Nanobody substitutions against a DUF465 domain-containing protein

The starting design was a 123-residue nanobody (VHH) whose CDR loops and nearby framework lay against a helical surface of the target, a DUF465 domain-containing protein. Every structure and binding outcome here was computed, and nothing was measured.

Target sequence: MTIEARVRELDQRHQSLKSIIAREERSPSVDSLYLKELKRKKLKLKEEIERIKTVQRQELETIQ

Starting design: QVQLQESGGGLVQPGGSLRLSCAASGFTLSDYDMSWVRQAPGEGREWVSDIGGRIRITFYADSVKGRFTIARDNVKNTLYLLMDSLKSDDTAVYYCARKIPGLWYKAFAYDHWGQGTQVTVSS

This is the structural model for those sequences.
């Protein structure tokens, strides 16, 4: 699996969570702890995407 | 002791369907993020689909979106992969795998694997 394919996969998951969170925020029966967990997962995906991009940029700078 | 046992593989014609099962024991399936991962002959492992444990959300690889459905039966403690519109490129050994808690977002961060079930799609 290439780095580009991994980032695309993580971004798709991030977008899916974003949509789910928006839907759950409108629900009158939403469990607030459940919503917090969704937001934590979304944040973790964003952090992982940025980490991969940073490592990739640093590797390119080291080569040239 | 944690065990994962896949079943339901077999030989099928292109366009056909299969349902894979993964019976879990030694843990409650809904407490963990779970994956289906496949490995074709001579290839590396390819992630197929995820289902979240406490947060029941599903994700699919682009190669299987719209054709495969991951599902979970908490009463039977069993994970499923419903595979429709099968293609020859889907030929592989299919594994269910349990994600390491807290590392669900990392590639290949699994602590337990099943033995696999063979799916062969050929005319």
């Amino acid at each position: 699996m290439t780095i580009e394919a991994r980032v695309r996969e993580l971004d798709q998951r991030h977008q899916s969570l974003k949509s789910i969170i928006a839907r759950e925020e409108r629900s009158p029966s939403v469990d607030s702890l459940y919503l917090k967990e969704l937001k934590r997962k979304k944040l973790k995906l964003k952090e992982e995407i940025e980490r991969i991009k940073t490592v990739q940029r640093q590797e390119l700078e080291t080569i040239q | 002791q944690v065990q994962l046992q896949e079943s339901g593989g077999g030989l099928v014609q292109p366009g056909g369907s299969l349902r894979l099962s993964c019976a879990a024991s030694g843990f409650t399936l809904s407490d963990y993020d779970m994956s289906w991962v496949r490995q074709a002959p001579g290839e590396g492992r390819e992630w197929v689909s995820d289902i979240g444990g406490r947060i029941r959300i599903t994700f699919y690889a682009d190669s299987v979106k719209g054709r495969f459905t991951i599902a979970r039966d908490n009463v039977k403690n069993t994970l499923y992969l419903l595979m429709d519109s099968l293609k020859s490129d889907d030929t592989a050994v299919y594994y269910c795998a349990r994600k390491i808690p807290g590392l669900w977002y990392k590639a290949f961060a699994y602590d337990h694997w099943g033995q696999g079930t063979q799916v062969t799609v050929s005319s």

Numbering is sequential along each chain and follows no antibody scheme. The binder's Trp47, Asp50 and Phe59 gathered around target Arg13, while its Asp62 hydrogen-bonded to target Gln12. In CDR2, Ile55 and Ile57 covered a partly hydrophobic patch that included target Leu17, Ile20, Tyr34 and Leu38. Asp33 of CDR1 paired with target Lys41, and CDR3 lay along the target from Lys41 to Glu48, also reaching its Arg6. Each variant was made from, and compared with, the best design so far, called the incumbent.

Variant 1 carried p.Asp50Thr in CDR2, replacing an aspartate that formed a salt bridge with target Arg13. The result was a large predicted loss. No reliable pose emerged, plausibly because the short, neutral threonine could not replace the carboxylate as a partner for arginine.

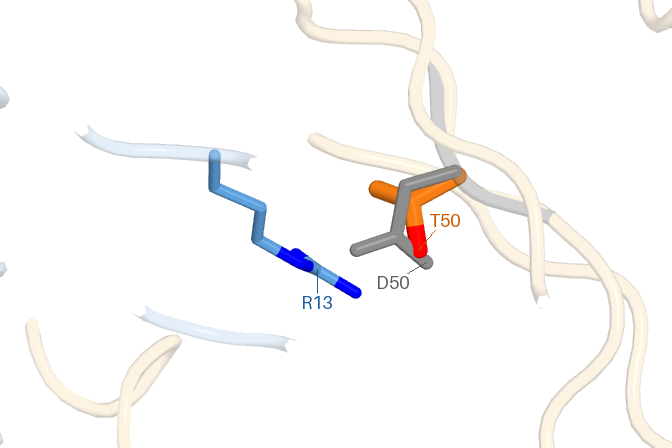
Binder p.Asp50Thr beside target Arg13, laid onto the earlier pose, with the old side chain gray, the new one orange and the target residue blue. Each close-up shows one of several predicted models, with close polar atoms joined by dashes; only those that persist from model to model count as bonds in the text.

Variant 2 introduced p.Ile57Leu in CDR2, where isoleucine rested against target Leu17 and Ile20. Predicted binding was essentially unchanged, and the incumbent stayed. Leucine kept target Leu17 and traded Ile20 for Leu38, apparently an even exchange of hydrophobic contact.

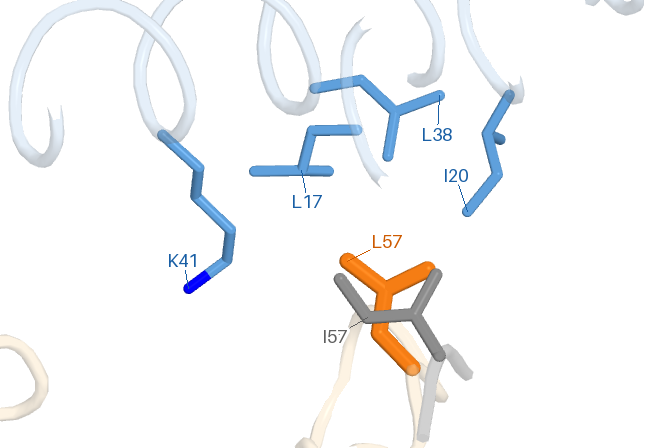
Binder p.Ile57Leu with target Leu17, Ile20, Leu38 and Lys41.

Variant 3 combined p.Phe59Leu in CDR2 with p.Trp104Gly and p.Tyr105Val in CDR3. Phe59 had lain against target Arg13 and Ser16, and Trp104 against target Lys41, Lys44 and Leu45. Tyr105 had touched target Lys44 and Glu48 and made a backbone hydrogen bond with target Arg6. A large predicted loss followed, leaving the binder's placement uncertain. Removing the aromatic rings probably stripped away much packing surface, though their separate effects were unresolved.

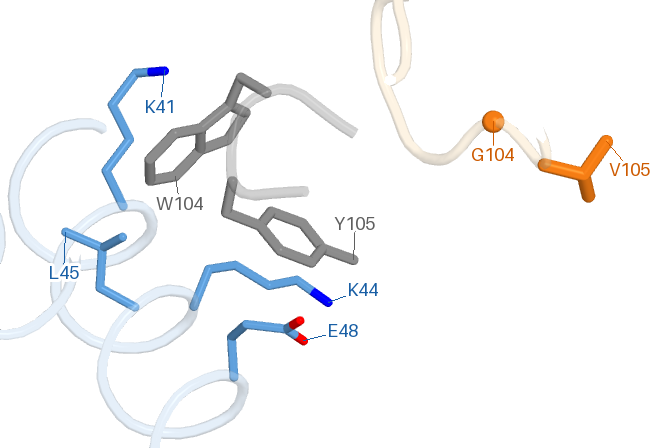
Binder p.Tyr105Val and p.Trp104Gly, laid onto the earlier pose, with target Lys41, Lys44, Leu45 and Glu48.

Variant 4 made the single substitution p.Trp104Arg, at the tryptophan covering target Lys41, Lys44 and Leu45. The predicted loss was large, with no dependable pose. An indole can pack against leucine and the hydrocarbon stems of lysines, whereas arginine likely offered poorer packing and brought positive charge into a positive patch.

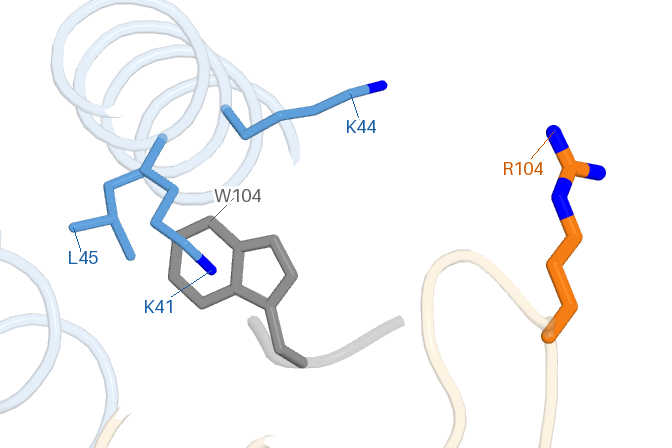
Binder p.Trp104Arg, laid onto the earlier pose, with target Lys41, Lys44 and Leu45.

Variant 5 brought together p.Asp33Pro, p.Ile55Pro and p.Phe59Asp. Asp33 had formed a salt bridge with target Lys41, Ile55 had touched target Tyr34, Glu37, Leu38 and Lys41, and Phe59 had covered target Arg13 and Ser16. The set produced a large predicted loss and could not be placed reliably. The prolines may have distorted their loops, and aspartate lacked the ring's packing surface, but no single cause was isolated.

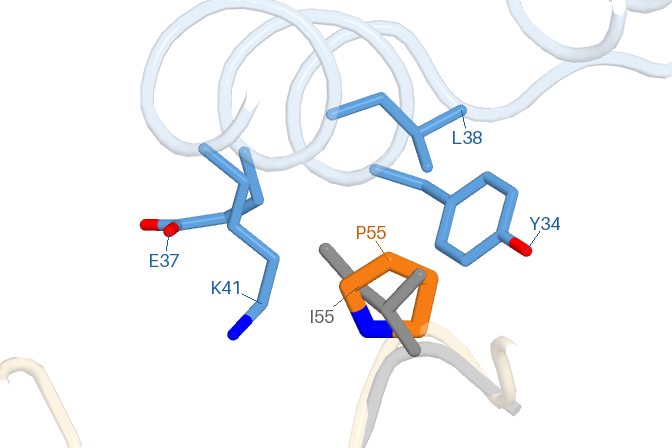
Binder p.Ile55Pro, laid onto the earlier pose, with target Tyr34, Glu37, Leu38 and Lys41.

Variant 6 comprised p.Asp33Ser, p.Ile57Pro and p.Phe59Gly. The old residues had respectively paired with target Lys41, touched target Leu17 and Ile20, and covered target Arg13 and Ser16. This was a large predicted loss, without a convincing complex. Lost charge, a constrained backbone and a missing ring could each have contributed.

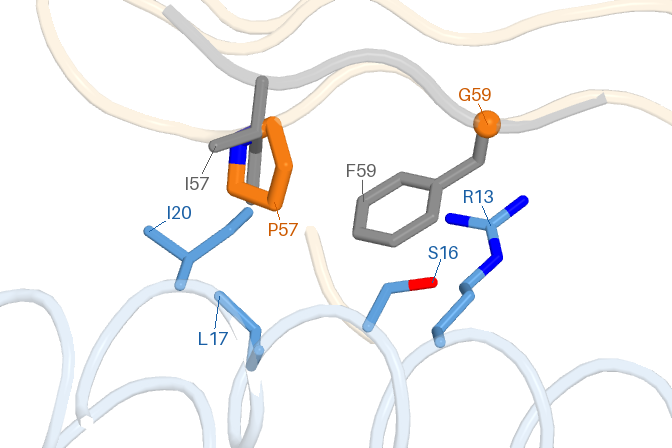
Binder p.Ile57Pro and p.Phe59Gly, laid onto the earlier pose, with target Arg13, Ser16, Leu17 and Ile20.

Variant 7 carried p.Gly52Leu, at a CDR2 glycine with no consistent target contact. It gave a predicted gain and became the incumbent. Leu52 packed against target Lys41, probably filling unused space beside the lysine's hydrocarbon stem. That appeared to outweigh the contacts lost between binder Trp104 and target Lys44, and between binder Ala107 and target Arg6.

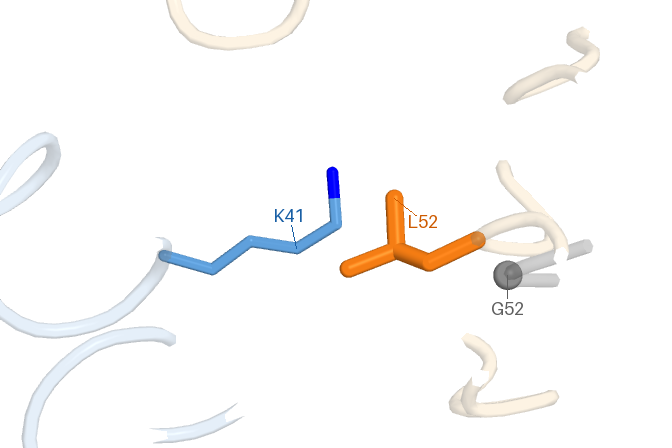
Binder p.Gly52Leu with target Lys41.

Variant 8 combined p.Asp50Gln, p.Ile55Leu and, in CDR3, p.Lys106Glu. Asp50 had paired with target Arg13, Ile55 had touched target Tyr34, Glu37, Leu38 and Lys41, and Lys106 had formed a salt bridge with target Glu48 while close to the like-charged Arg51. The outcome was a predicted loss. Gln50 held target Arg13 by a hydrogen bond, Leu55 let go of target Leu38, and Glu106 paired with target Arg51 but sat near the like-charged Glu48. Binder Asp33 also lost its salt bridge, and Tyr105 its backbone hydrogen bond. Weaker pairing with target Arg13 was one possible cause, while the charge reversal seemed to swap one repulsion for another.

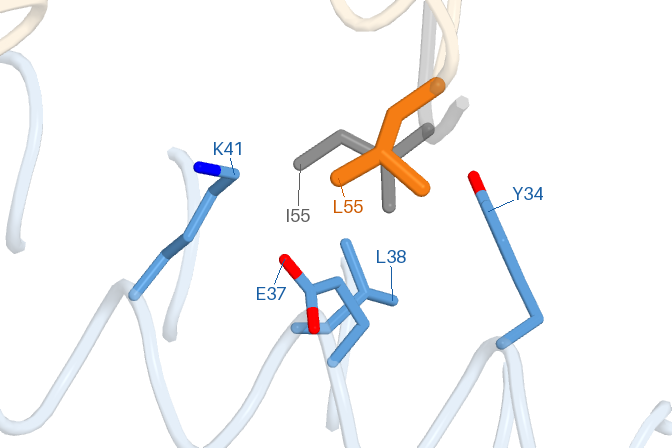
Binder p.Ile55Leu with target Tyr34, Glu37, Leu38 and Lys41.

Variant 9 repeated p.Ile57Leu, now alongside Leu52, with the isoleucine still touching target Leu17 and Ile20. This time there was a predicted loss. Leucine kept both partners and added target Leu38, so the contacts did not explain the result.

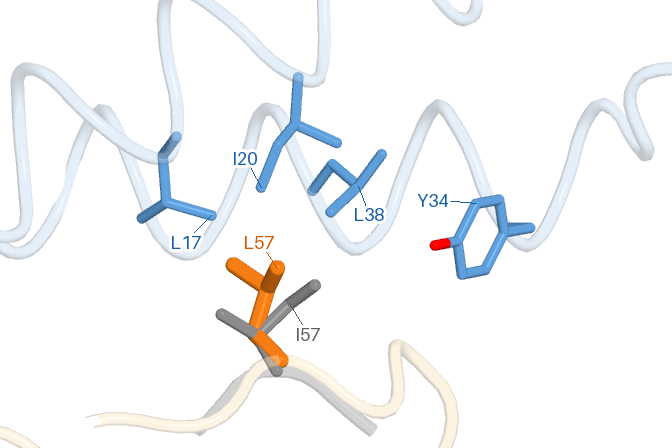
Binder p.Ile57Leu with target Leu17, Ile20, Tyr34 and Leu38.

Variant 10 introduced p.Lys99Glu in CDR3, where lysine sat near the positive charge of target Arg13. A predicted loss resulted. Glutamate only grazed the arginine and formed no salt bridge. Binder Phe59 and Asp62 gained contacts, but the Asp33 salt bridge, the Tyr105 backbone hydrogen bond and the packing of Ile57 against target Leu17 disappeared. These shifts may have cost more than relieving the repulsion returned.

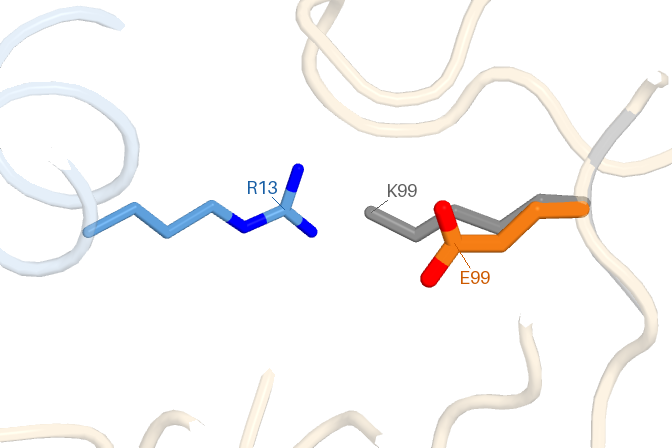
Binder p.Lys99Glu with target Arg13, the old binder laid onto the new pose.

Variant 11 made p.Phe59Gln, at the ring that lay against target Arg13 in the incumbent. The substitution caused a large predicted loss, and no trustworthy pose remained. A flat aromatic face probably supported the arginine in a way that flexible, polar glutamine could not.

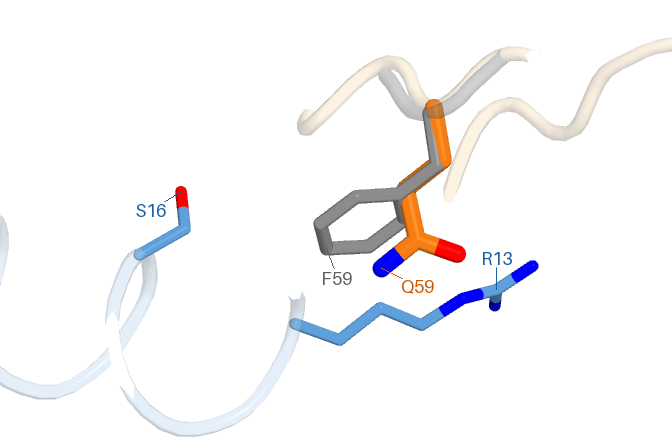
Binder p.Phe59Gln, laid onto the earlier pose, with target Arg13 and Ser16.

Variant 12 carried p.Asp33Tyr, at the CDR1 salt bridge with target Lys41. It showed a large predicted loss, with the binding mode unresolved. Besides removing the charge, tyrosine may have been too bulky for this site.

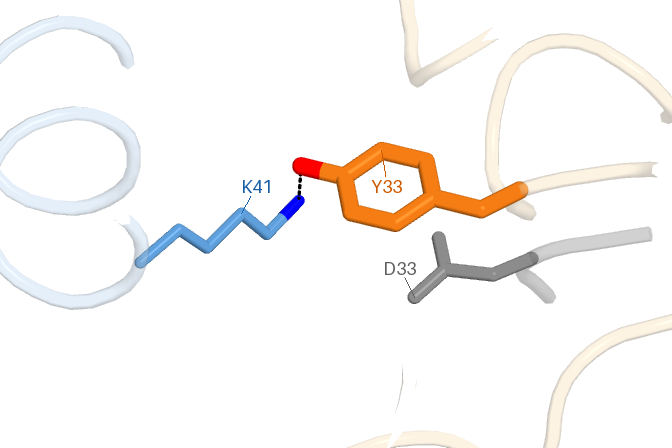
Binder p.Asp33Tyr with target Lys41.

Variant 13 introduced p.Tyr105Phe, where tyrosine touched target Lys44 and Glu48 and made a backbone hydrogen bond with target Arg6. The prediction stayed about level, and the incumbent was retained. Phenylalanine preserved these contacts, suggesting that the hydroxyl added little.

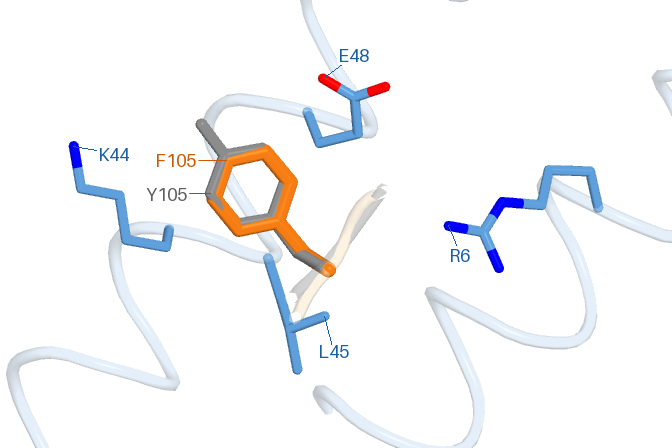
Binder p.Tyr105Phe with target Arg6, Lys44, Leu45 and Glu48.

Variant 14 made p.Asp50Trp, at the aspartate paired with target Arg13. The predicted loss was large, and the binder found no reliable placement. Tryptophan removed the charge and likely crowded the space between binder Trp47 and Phe59.

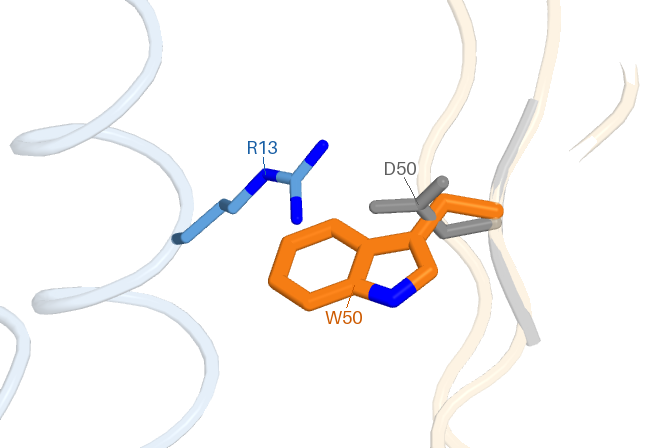
Binder p.Asp50Trp, laid onto the earlier pose, with target Arg13.

Variant 15 combined p.Ile57Leu, p.Lys99His and p.Ala109Ser. Ile57 had touched target Leu17 and Ile20, Lys99 had sat near target Arg13, and Ala109 in CDR3 had made no lasting contact. Together they yielded a predicted gain, and all three entered the incumbent. Leu57 met target Ile20 and Leu38, His99 only brushed target Arg13, and Ser109 hydrogen-bonded to target Arg6. Binder Trp47 and Phe59 added packing against target Gln12 and Ser16, respectively, while binder Asp33 lost its salt bridge and Tyr105 its contacts with target Arg6 and Glu48. Reduced repulsion from a largely neutral histidine and the new hydrogen bond may have helped, but neither was tested alone.

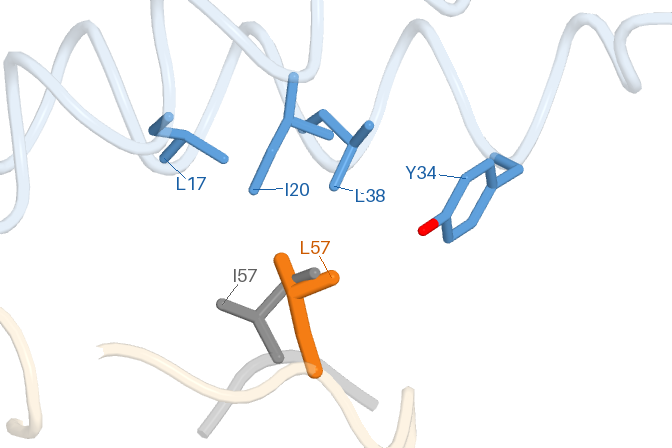
Binder p.Ile57Leu with target Leu17, Ile20, Tyr34 and Leu38.

Variant 16 carried the reversion p.Leu52Gly, at the leucine resting against target Lys41. It brought a predicted loss, so Leu52 stayed. Glycine made no consistent contact, and although CDR3 gained some packing elsewhere, its Trp104 no longer lay against target Arg13. Together with variant 7, this supported a benefit from filling the space beside target Lys41.

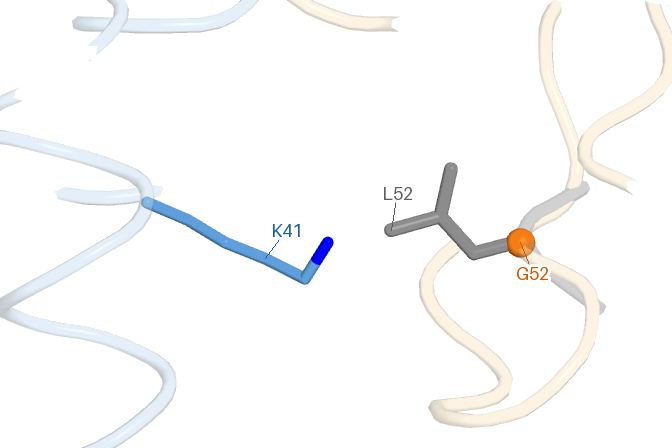
Binder p.Leu52Gly with target Lys41.

Variant 17 made p.Ile55Leu alone, where isoleucine now touched target Tyr34, Glu37 and Lys41. A predicted gain made it the incumbent. Leucine kept the same partners, so local contacts offered no clear explanation. Elsewhere, binder Phe59 reached target Ile20, and binder Tyr105 and Lys106 packed against target Glu48, although Lys106 lost its salt bridge there and its backbone hydrogen bond with target Arg6. The different branching may have let the binder settle differently, an effect absent or masked among the substitutions of variant 8.

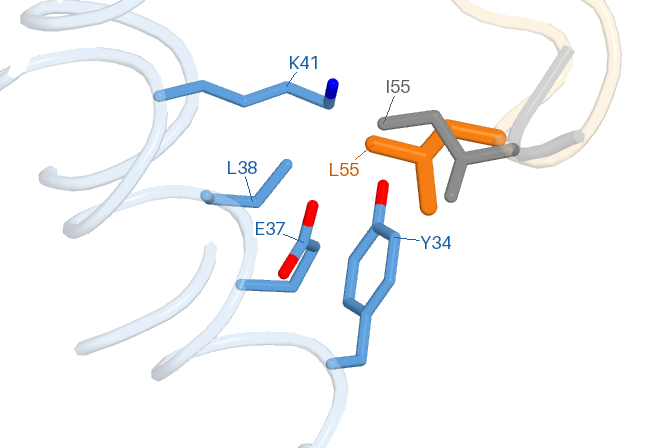
Binder p.Ile55Leu with target Tyr34, Glu37, Leu38 and Lys41.

Variant 17 was the best design overall, a large predicted gain over the start, with a confidently modelled interface. It carried p.Gly52Leu, p.Ile55Leu, p.Ile57Leu, p.Lys99His and p.Ala109Ser.

Final design: QVQLQESGGGLVQPGGSLRLSCAASGFTLSDYDMSWVRQAPGEGREWVSDILGRLRLTFYADSVKGRFTIARDNVKNTLYLLMDSLKSDDTAVYYCARHIPGLWYKAFSYDHWGQGTQVTVSS

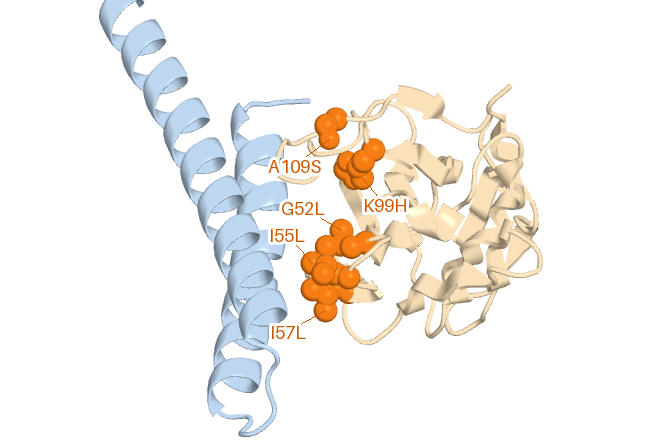
The whole final complex, with the target pale blue, the binder pale orange and side chains that differ from the start as orange spheres.

The predictions favored a binder that surrounded target Arg13 and Lys41. Around the arginine, that meant a small acidic residue at binder position 50 and aromatic packing from Phe59, accompanied by the untested Trp47. Around the lysine, it meant leucines at binder positions 52 and 55. Binder Trp104 spanned both sites in the final model and also reached target Leu17 and Leu45, while either tyrosine or phenylalanine served at binder position 105. The binder's Leu57, His99 and Ser109 were favored only as a group, and none was among the final model's steady contacts. The predictions argued against removing the charge at binder position 50, replacing the rings at 59 or 104 with polar side chains, or placing tyrosine at 33 or glutamate at 99. Loop prolines appeared only in combinations with large predicted losses. The salt bridges from binder Asp33 and Lys106 were absent by the end, suggesting that close hydrophobic and aromatic packing, anchored by the charge pair with target Arg13, mattered more than matching every charge on this surface.